Nanobody substitutions against a PUA-like domain-containing protein

The surface this nanobody covers is made of strands, loops, a spot on a helix and the C-terminal tail of its target, a PUA-like domain-containing protein from Bacillota (the sequence may be one domain of it). None of these binders has been made or assayed, so all structures and outcomes are computed predictions.

Target sequence: MIHELKTWSEYFHKLKTEEKTFEVRKNDRNFKVGDLLLLREYNPNTGYTNEVCWRKITYILDDPNFVKDGFVILGIKNAEVFF

Starting nanobody: QVQLVESGGGPVEAGGSLRLSCAASGRTFDRYNYAWFRQAPGKEREFLSVLYSRPDYASIADSVKGRFTMSRDPAKITVYLQMNGLKPEDTAVYYCAARRISGDPTSLSAEGFDDWGQGTQVTVSS

Numbering runs sequentially along each chain and follows no antibody scheme. Target residues are labelled as such, and all others belong to the binder. Each trial modifies and is compared with the running best, initially the starting nanobody.

Trial 1. What do S53->D and Y57->R in CDR2 do? Result: The variant underperforms badly in silico, with no reliable pose. S53 has no lasting contact, whereas Y57 rests against target I2, L38 and W54 and hydrogen-bonds to target E4. Losing that ring is the likelier cause, though the substitutions are not separated.

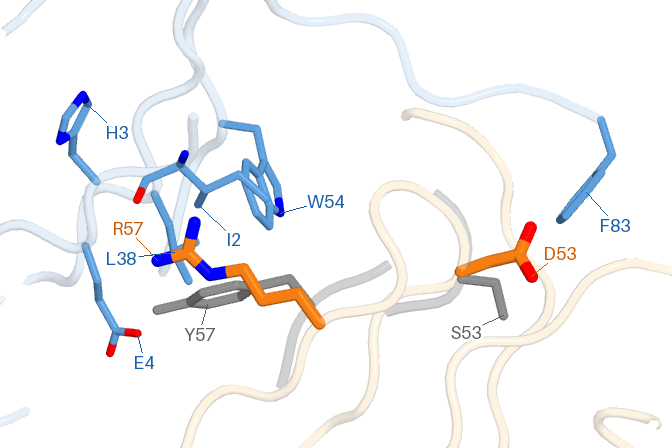
Y57->R and S53->D overlaid on the earlier pose near target I2, E4, L38 and W54, with old side chains gray, new ones orange and target residues blue. Here and below, any dashes link polar atoms that lie close in one sampled model; the discussion ignores those that don't recur across predictions.

Trial 2. How does R54->D in CDR2 fare with P105->A in CDR3? Result: The pair underperforms in silico. R54 lies against target F82, while aspartate only grazes the tail. Alanine loses proline's light touch on target V52 and W54. Either loss of packing could matter.

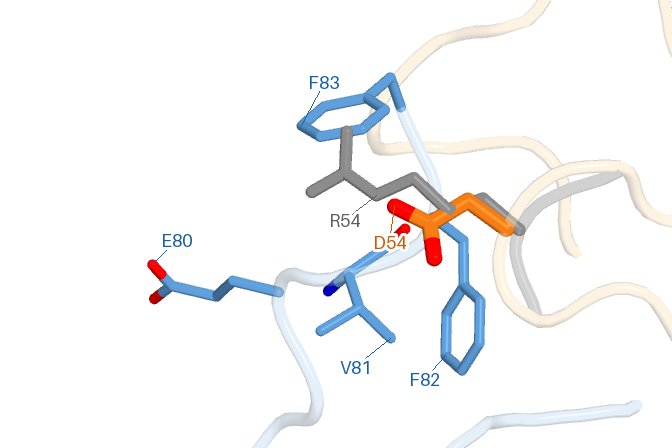
R54->D beside target E80, V81, F82 and F83.

Trial 3. What follows from Y57->E and S59->R in CDR2? Result: In silico, the design underperforms by a wide margin. Both original residues hydrogen-bond to target E4, and the variant cannot be placed with confidence. Glutamate plausibly suits neither that acid nor the hydrophobic patch beside it, but arginine may also contribute.

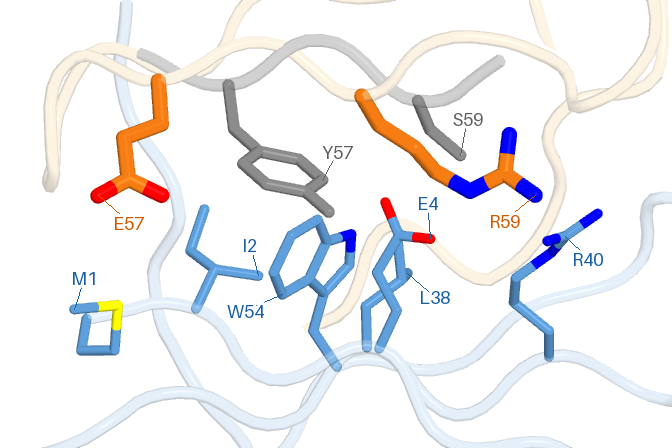
Y57->E and S59->R near target I2, E4, L38, R40 and W54.

Trial 4. What does S59->R do alone? Result: It greatly underperforms in silico. Serine's hydrogen bond to target E4 gives way to an uncertain pose. Although arginine could pair with an acid, it may be too bulky here or repelled by target R40.

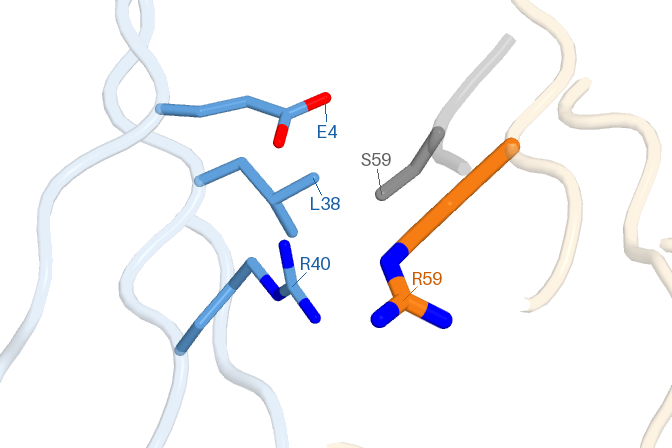
S59->R beside target E4, L38 and R40.

Trial 5. How do D30->N and R31->H in CDR1 fare with R54->K in CDR2? Result: The variant roughly matches the running best in silico. Position 30 still has no steady partner, H31 gains contact with target F83, and lysine preserves the packing against target F82. The added contact brings no evident net benefit.

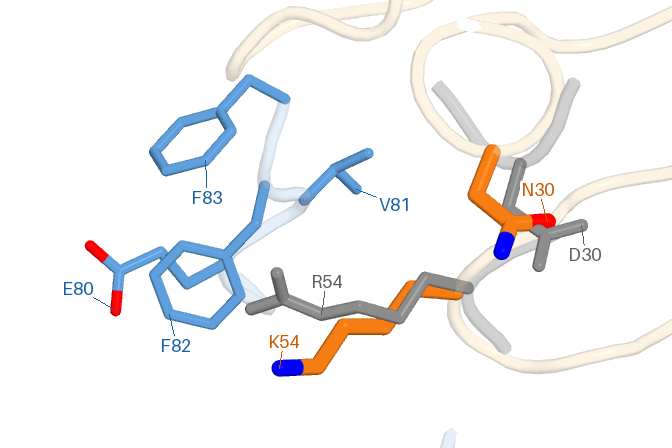
R54->K and D30->N with target V81, F82 and F83.

Trial 6. What happens with D30->T and Y32->D in CDR1, plus S53->D? Result: Performance is about level in silico. None of the original residues holds a steady contact, nor does T30. D32 now brushes target F83, D53 leans on it, R54 makes a backbone hydrogen bond with target F82, and P55 reaches target V81. Placing acids beside a hydrophobic ring may offset these gains.

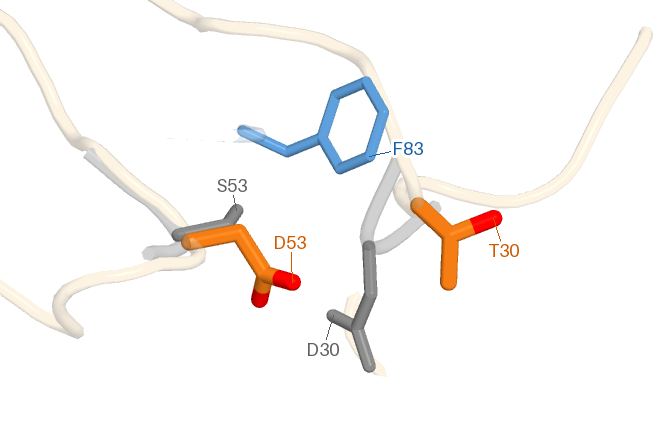
S53->D and D30->T with target F83.

Trial 7. How do R31->G and Y32->S in CDR1 combine with S59->R? Result: Together they underperform severely in silico, leaving no dependable pose. Of the original residues, only S59 has a steady partner, target E4. As trial 4 shows, S59->R is enough to explain the drop.

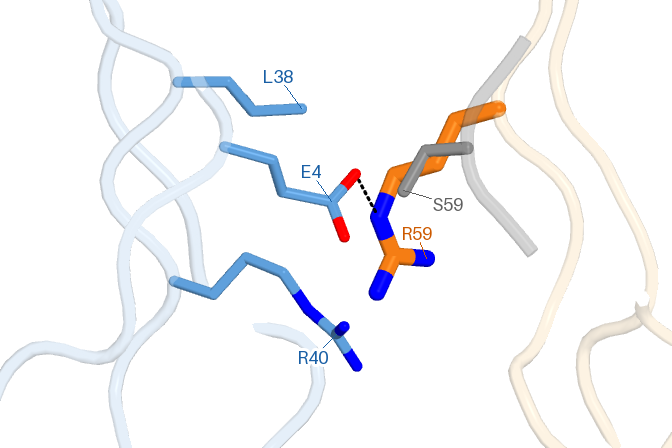
S59->R near target E4, L38 and R40.

Trial 8. What comes of D30->G in CDR1 and T106->V in CDR3? Result: Little changes in silico. Position 30 stays uninvolved. Valine keeps the backbone hydrogen bond to target V52, while its packing shifts from target K16 to target V52 and F83. Elsewhere, D104 meets target C53, and target R40 gains both a salt bridge with D62 and a like-charged neighbor in K65. These effects may cancel.

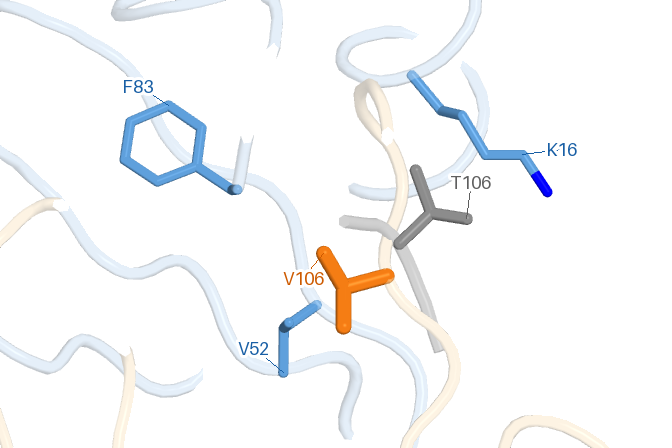
T106->V among target K16, V52 and F83.

Trial 9. What is the effect of S53->H in CDR2? Result: The variant is on a par with the running best in silico. Neither side chain steadily engages the target, which suggests a tolerant position. P105 settles against target W54 without evident benefit.

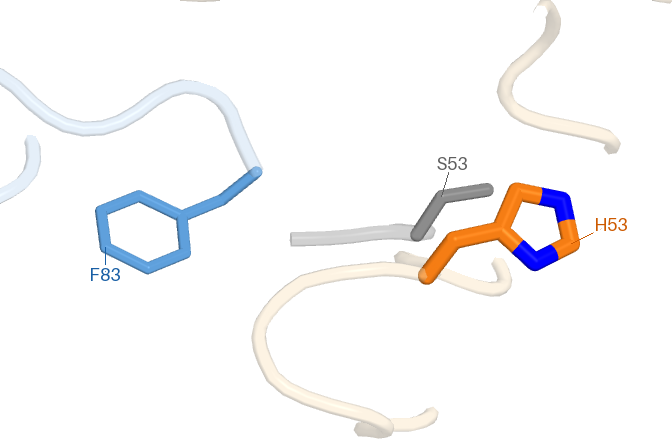
S53->H with target F83.

Trial 10. How does R54->H in CDR2 fare with T106->S and S107->G in CDR3? Result: This set underperforms in silico, and its pose is uncertain. Originally, R54 contacts target F82, T106 contacts target K16 and V52, and S107 hydrogen-bonds to target E51. Glycine removes a hydroxyl and may loosen the loop, but no single cause is isolated.

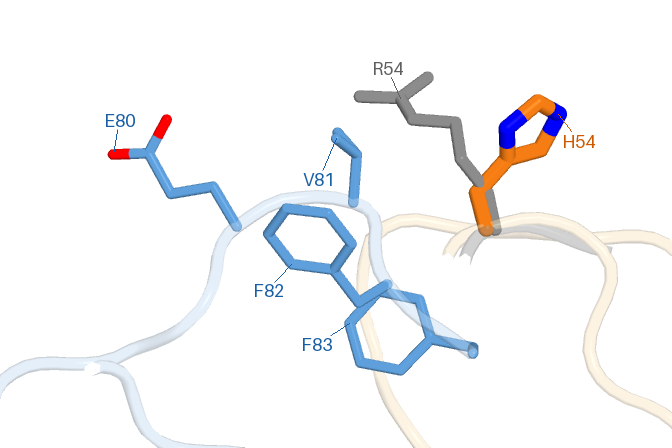
R54->H beside target E80, V81, F82 and F83.

Trial 11. What do I101->V and S109->R in CDR3 do? Result: They outperform the running best in silico and are carried forward. Valine retains isoleucine's contact with target F83. Where serine only skims target N50, arginine forms a salt bridge with target E51 and hydrogen-bonds to the backbone of target T49. D62 adds a hydrogen bond to target Y48. The charge pairing is a plausible reason, though valine may share the credit.

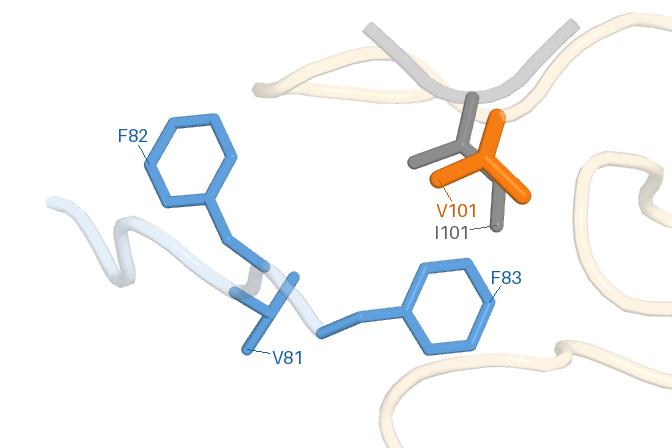
I101->V beside target V81, F82 and F83.

Trial 12. What follows from Y52->H in CDR2 with L108->R and R109->K in CDR3? Result: The design underperforms sharply in silico and has no trustworthy pose. In the running best, Y52 lies against target W54, L108 against target N50 and V52, and R109 pairs with target E51. Making two packing residues more polar may be the main cost.

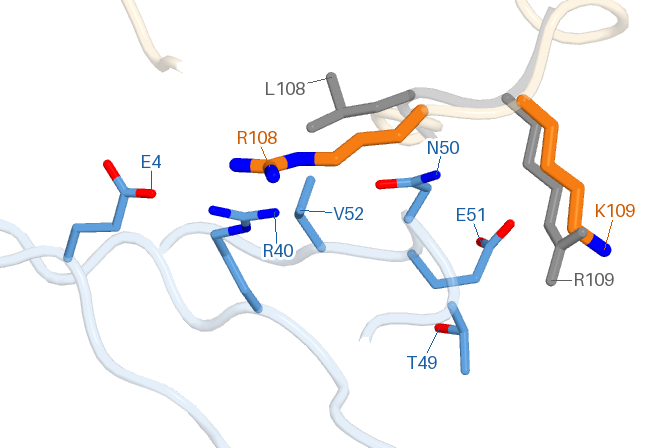
L108->R and R109->K overlaid on the earlier pose near target T49, N50, E51 and V52.

Trial 13. How does the design respond to Y52->L, Y57->M and S59->D in CDR2? Result: It underperforms heavily in silico, with no clear placement. Both rings that meet target W54 are gone, and an acid replaces the serine bonded to target E4. Poorer fit and charge repulsion are both possible.

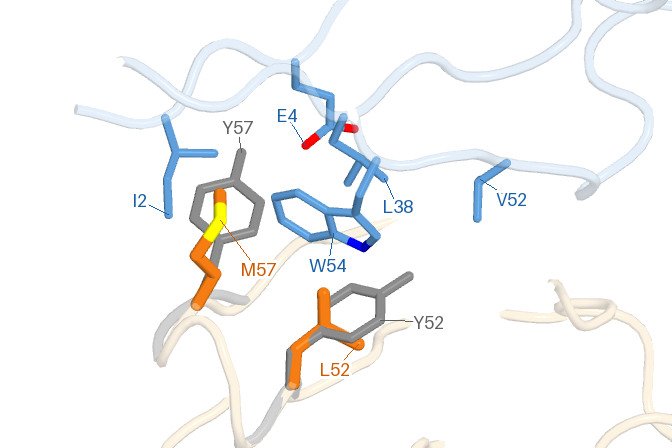
Y57->M and Y52->L overlaid on the earlier pose near target I2, E4, L38 and W54.

Trial 14. What happens with Y57->N and S59->T in CDR2, plus R109->F in CDR3? Result: In silico, the variant greatly underperforms, and its pose is unresolved. Asparagine probably cannot cover target I2, L38 and W54 as tyrosine does, and phenylalanine cannot form the salt bridge to target E51. Whether threonine could keep the bond to target E4 remains open.

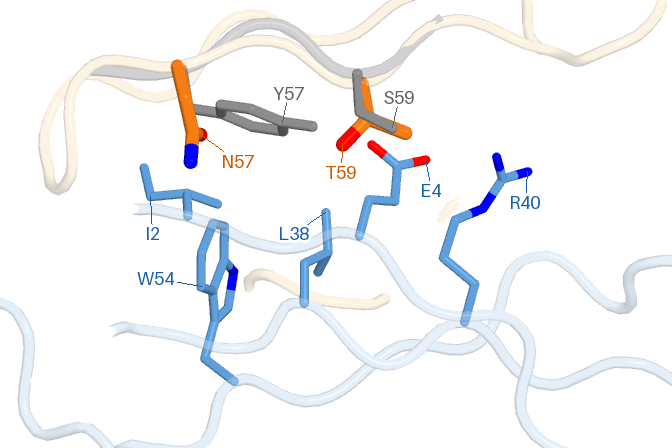
Y57->N and S59->T overlaid on the earlier pose near target I2, E4, L38 and W54.

Trial 15. How does Y52->F in CDR2 fare with P105->I and T106->V in CDR3? Result: The trio outperforms by a wide margin in silico and becomes the running best. F52 keeps contact with target W54 and adds target L38. I105 trades proline's faint contacts for packing against target K16, threonine's former partner, while V106 rests on target V52 and keeps their backbone bond. D104 gains a backbone hydrogen bond with target W54, although D62 leaves target Y48 and K65 nears the like charge of target R40. A closer hydrophobic fit may explain the gain. T106->V brings no net change in trial 8, so it probably does not act alone.

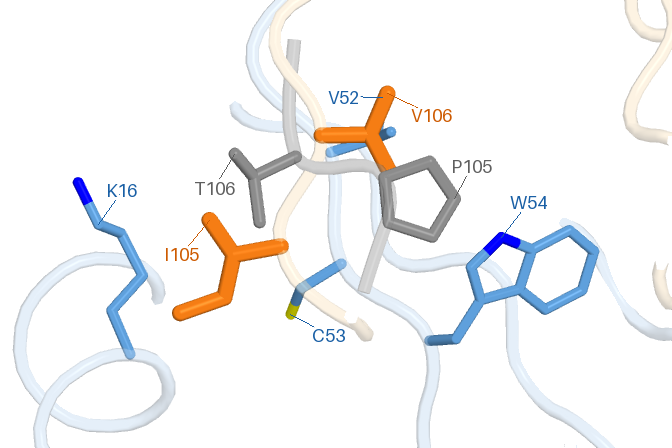
T106->V and P105->I beside target K16, V52, C53 and W54.

Trial 16. What does P55->V in CDR2 do? Result: It outperforms the running best in silico and is kept. Proline contacts target I2, L36, W54 and F82, whereas valine contacts target I2, W54 and F83. R99 and S102 now hydrogen-bond to the backbone of target F83, and V106 also packs against that residue, while Y57 loses target W54. Removing proline's constraint may let the loops fit the tail better.

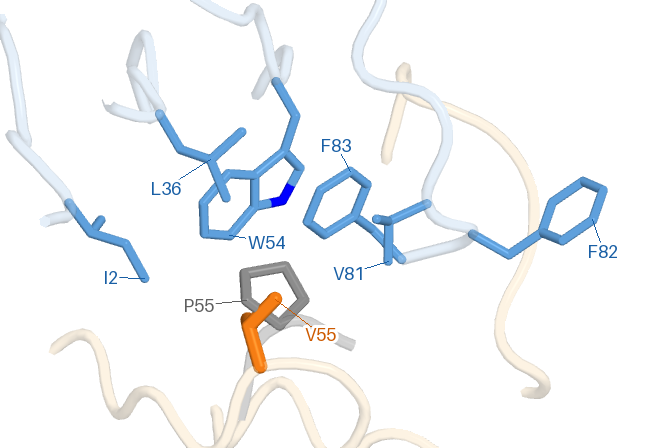
P55->V among target I2, L36, W54, F82 and F83.

Trial 17. What comes of S102->G, V106->T and L108->G in CDR3? Result: The variant underperforms steeply in silico. The glycines keep their backbone bonds to target F83 and N50, but leucine's packing against target N50 and V52 disappears. T106 loses valine's packing and its backbone bond to target V52. R99 and V101 also release target F83, and V55 leaves target W54. Backbone bonds seem insufficient without hydrophobic support.

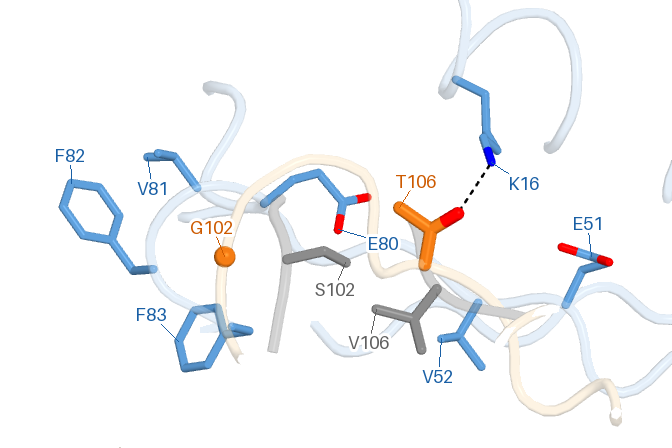
V106->T and S102->G near target K16, E51, V52 and F83.

The best design overall comes from trial 16 and far outperforms the start in silico. It carries Y52->F, P55->V, I101->V, P105->I, T106->V and S109->R.

Final nanobody: QVQLVESGGGPVEAGGSLRLSCAASGRTFDRYNYAWFRQAPGKEREFLSVLFSRVDYASIADSVKGRFTMSRDPAKITVYLQMNGLKPEDTAVYYCAARRVSGDIVSLRAEGFDDWGQGTQVTVSS

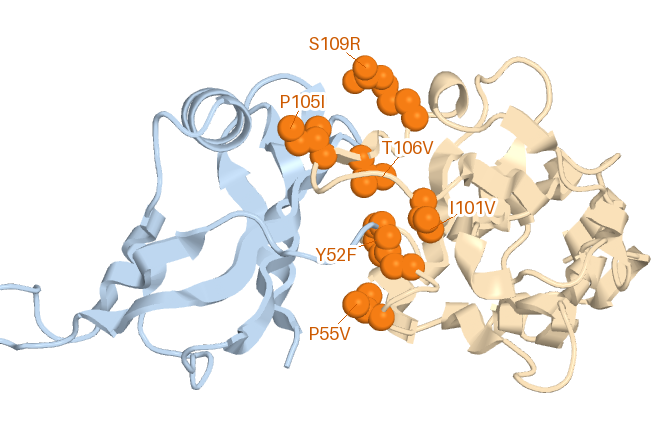
The whole final complex, with the target pale blue, the binder pale orange and side chains that differ from the start as orange spheres.

The predictions favor a CDR2 that covers target I2, L38 and W54 with aromatic F52 and Y57 and compact, hydrophobic V55, while Y57 and small, polar S59 hydrogen-bond to target E4. In CDR3, they favor backbone pairing of D104, V106 and L108 with target W54, V52 and N50, supported by aliphatic side chains at 105, 106 and 108. Target E51 takes a hydrogen bond from S107 and a positive charge from R109. Target F83 takes hydrophobic packing from V55, V101 and V106, with R99 and S102 bonding to its backbone.

The clearest thing to avoid is arginine at 59. Combinations that replace Y57 or L108 also fare poorly, although neither position is tested alone. The substitutions tried in CDR1 and at 53 offer no predicted gain in binding.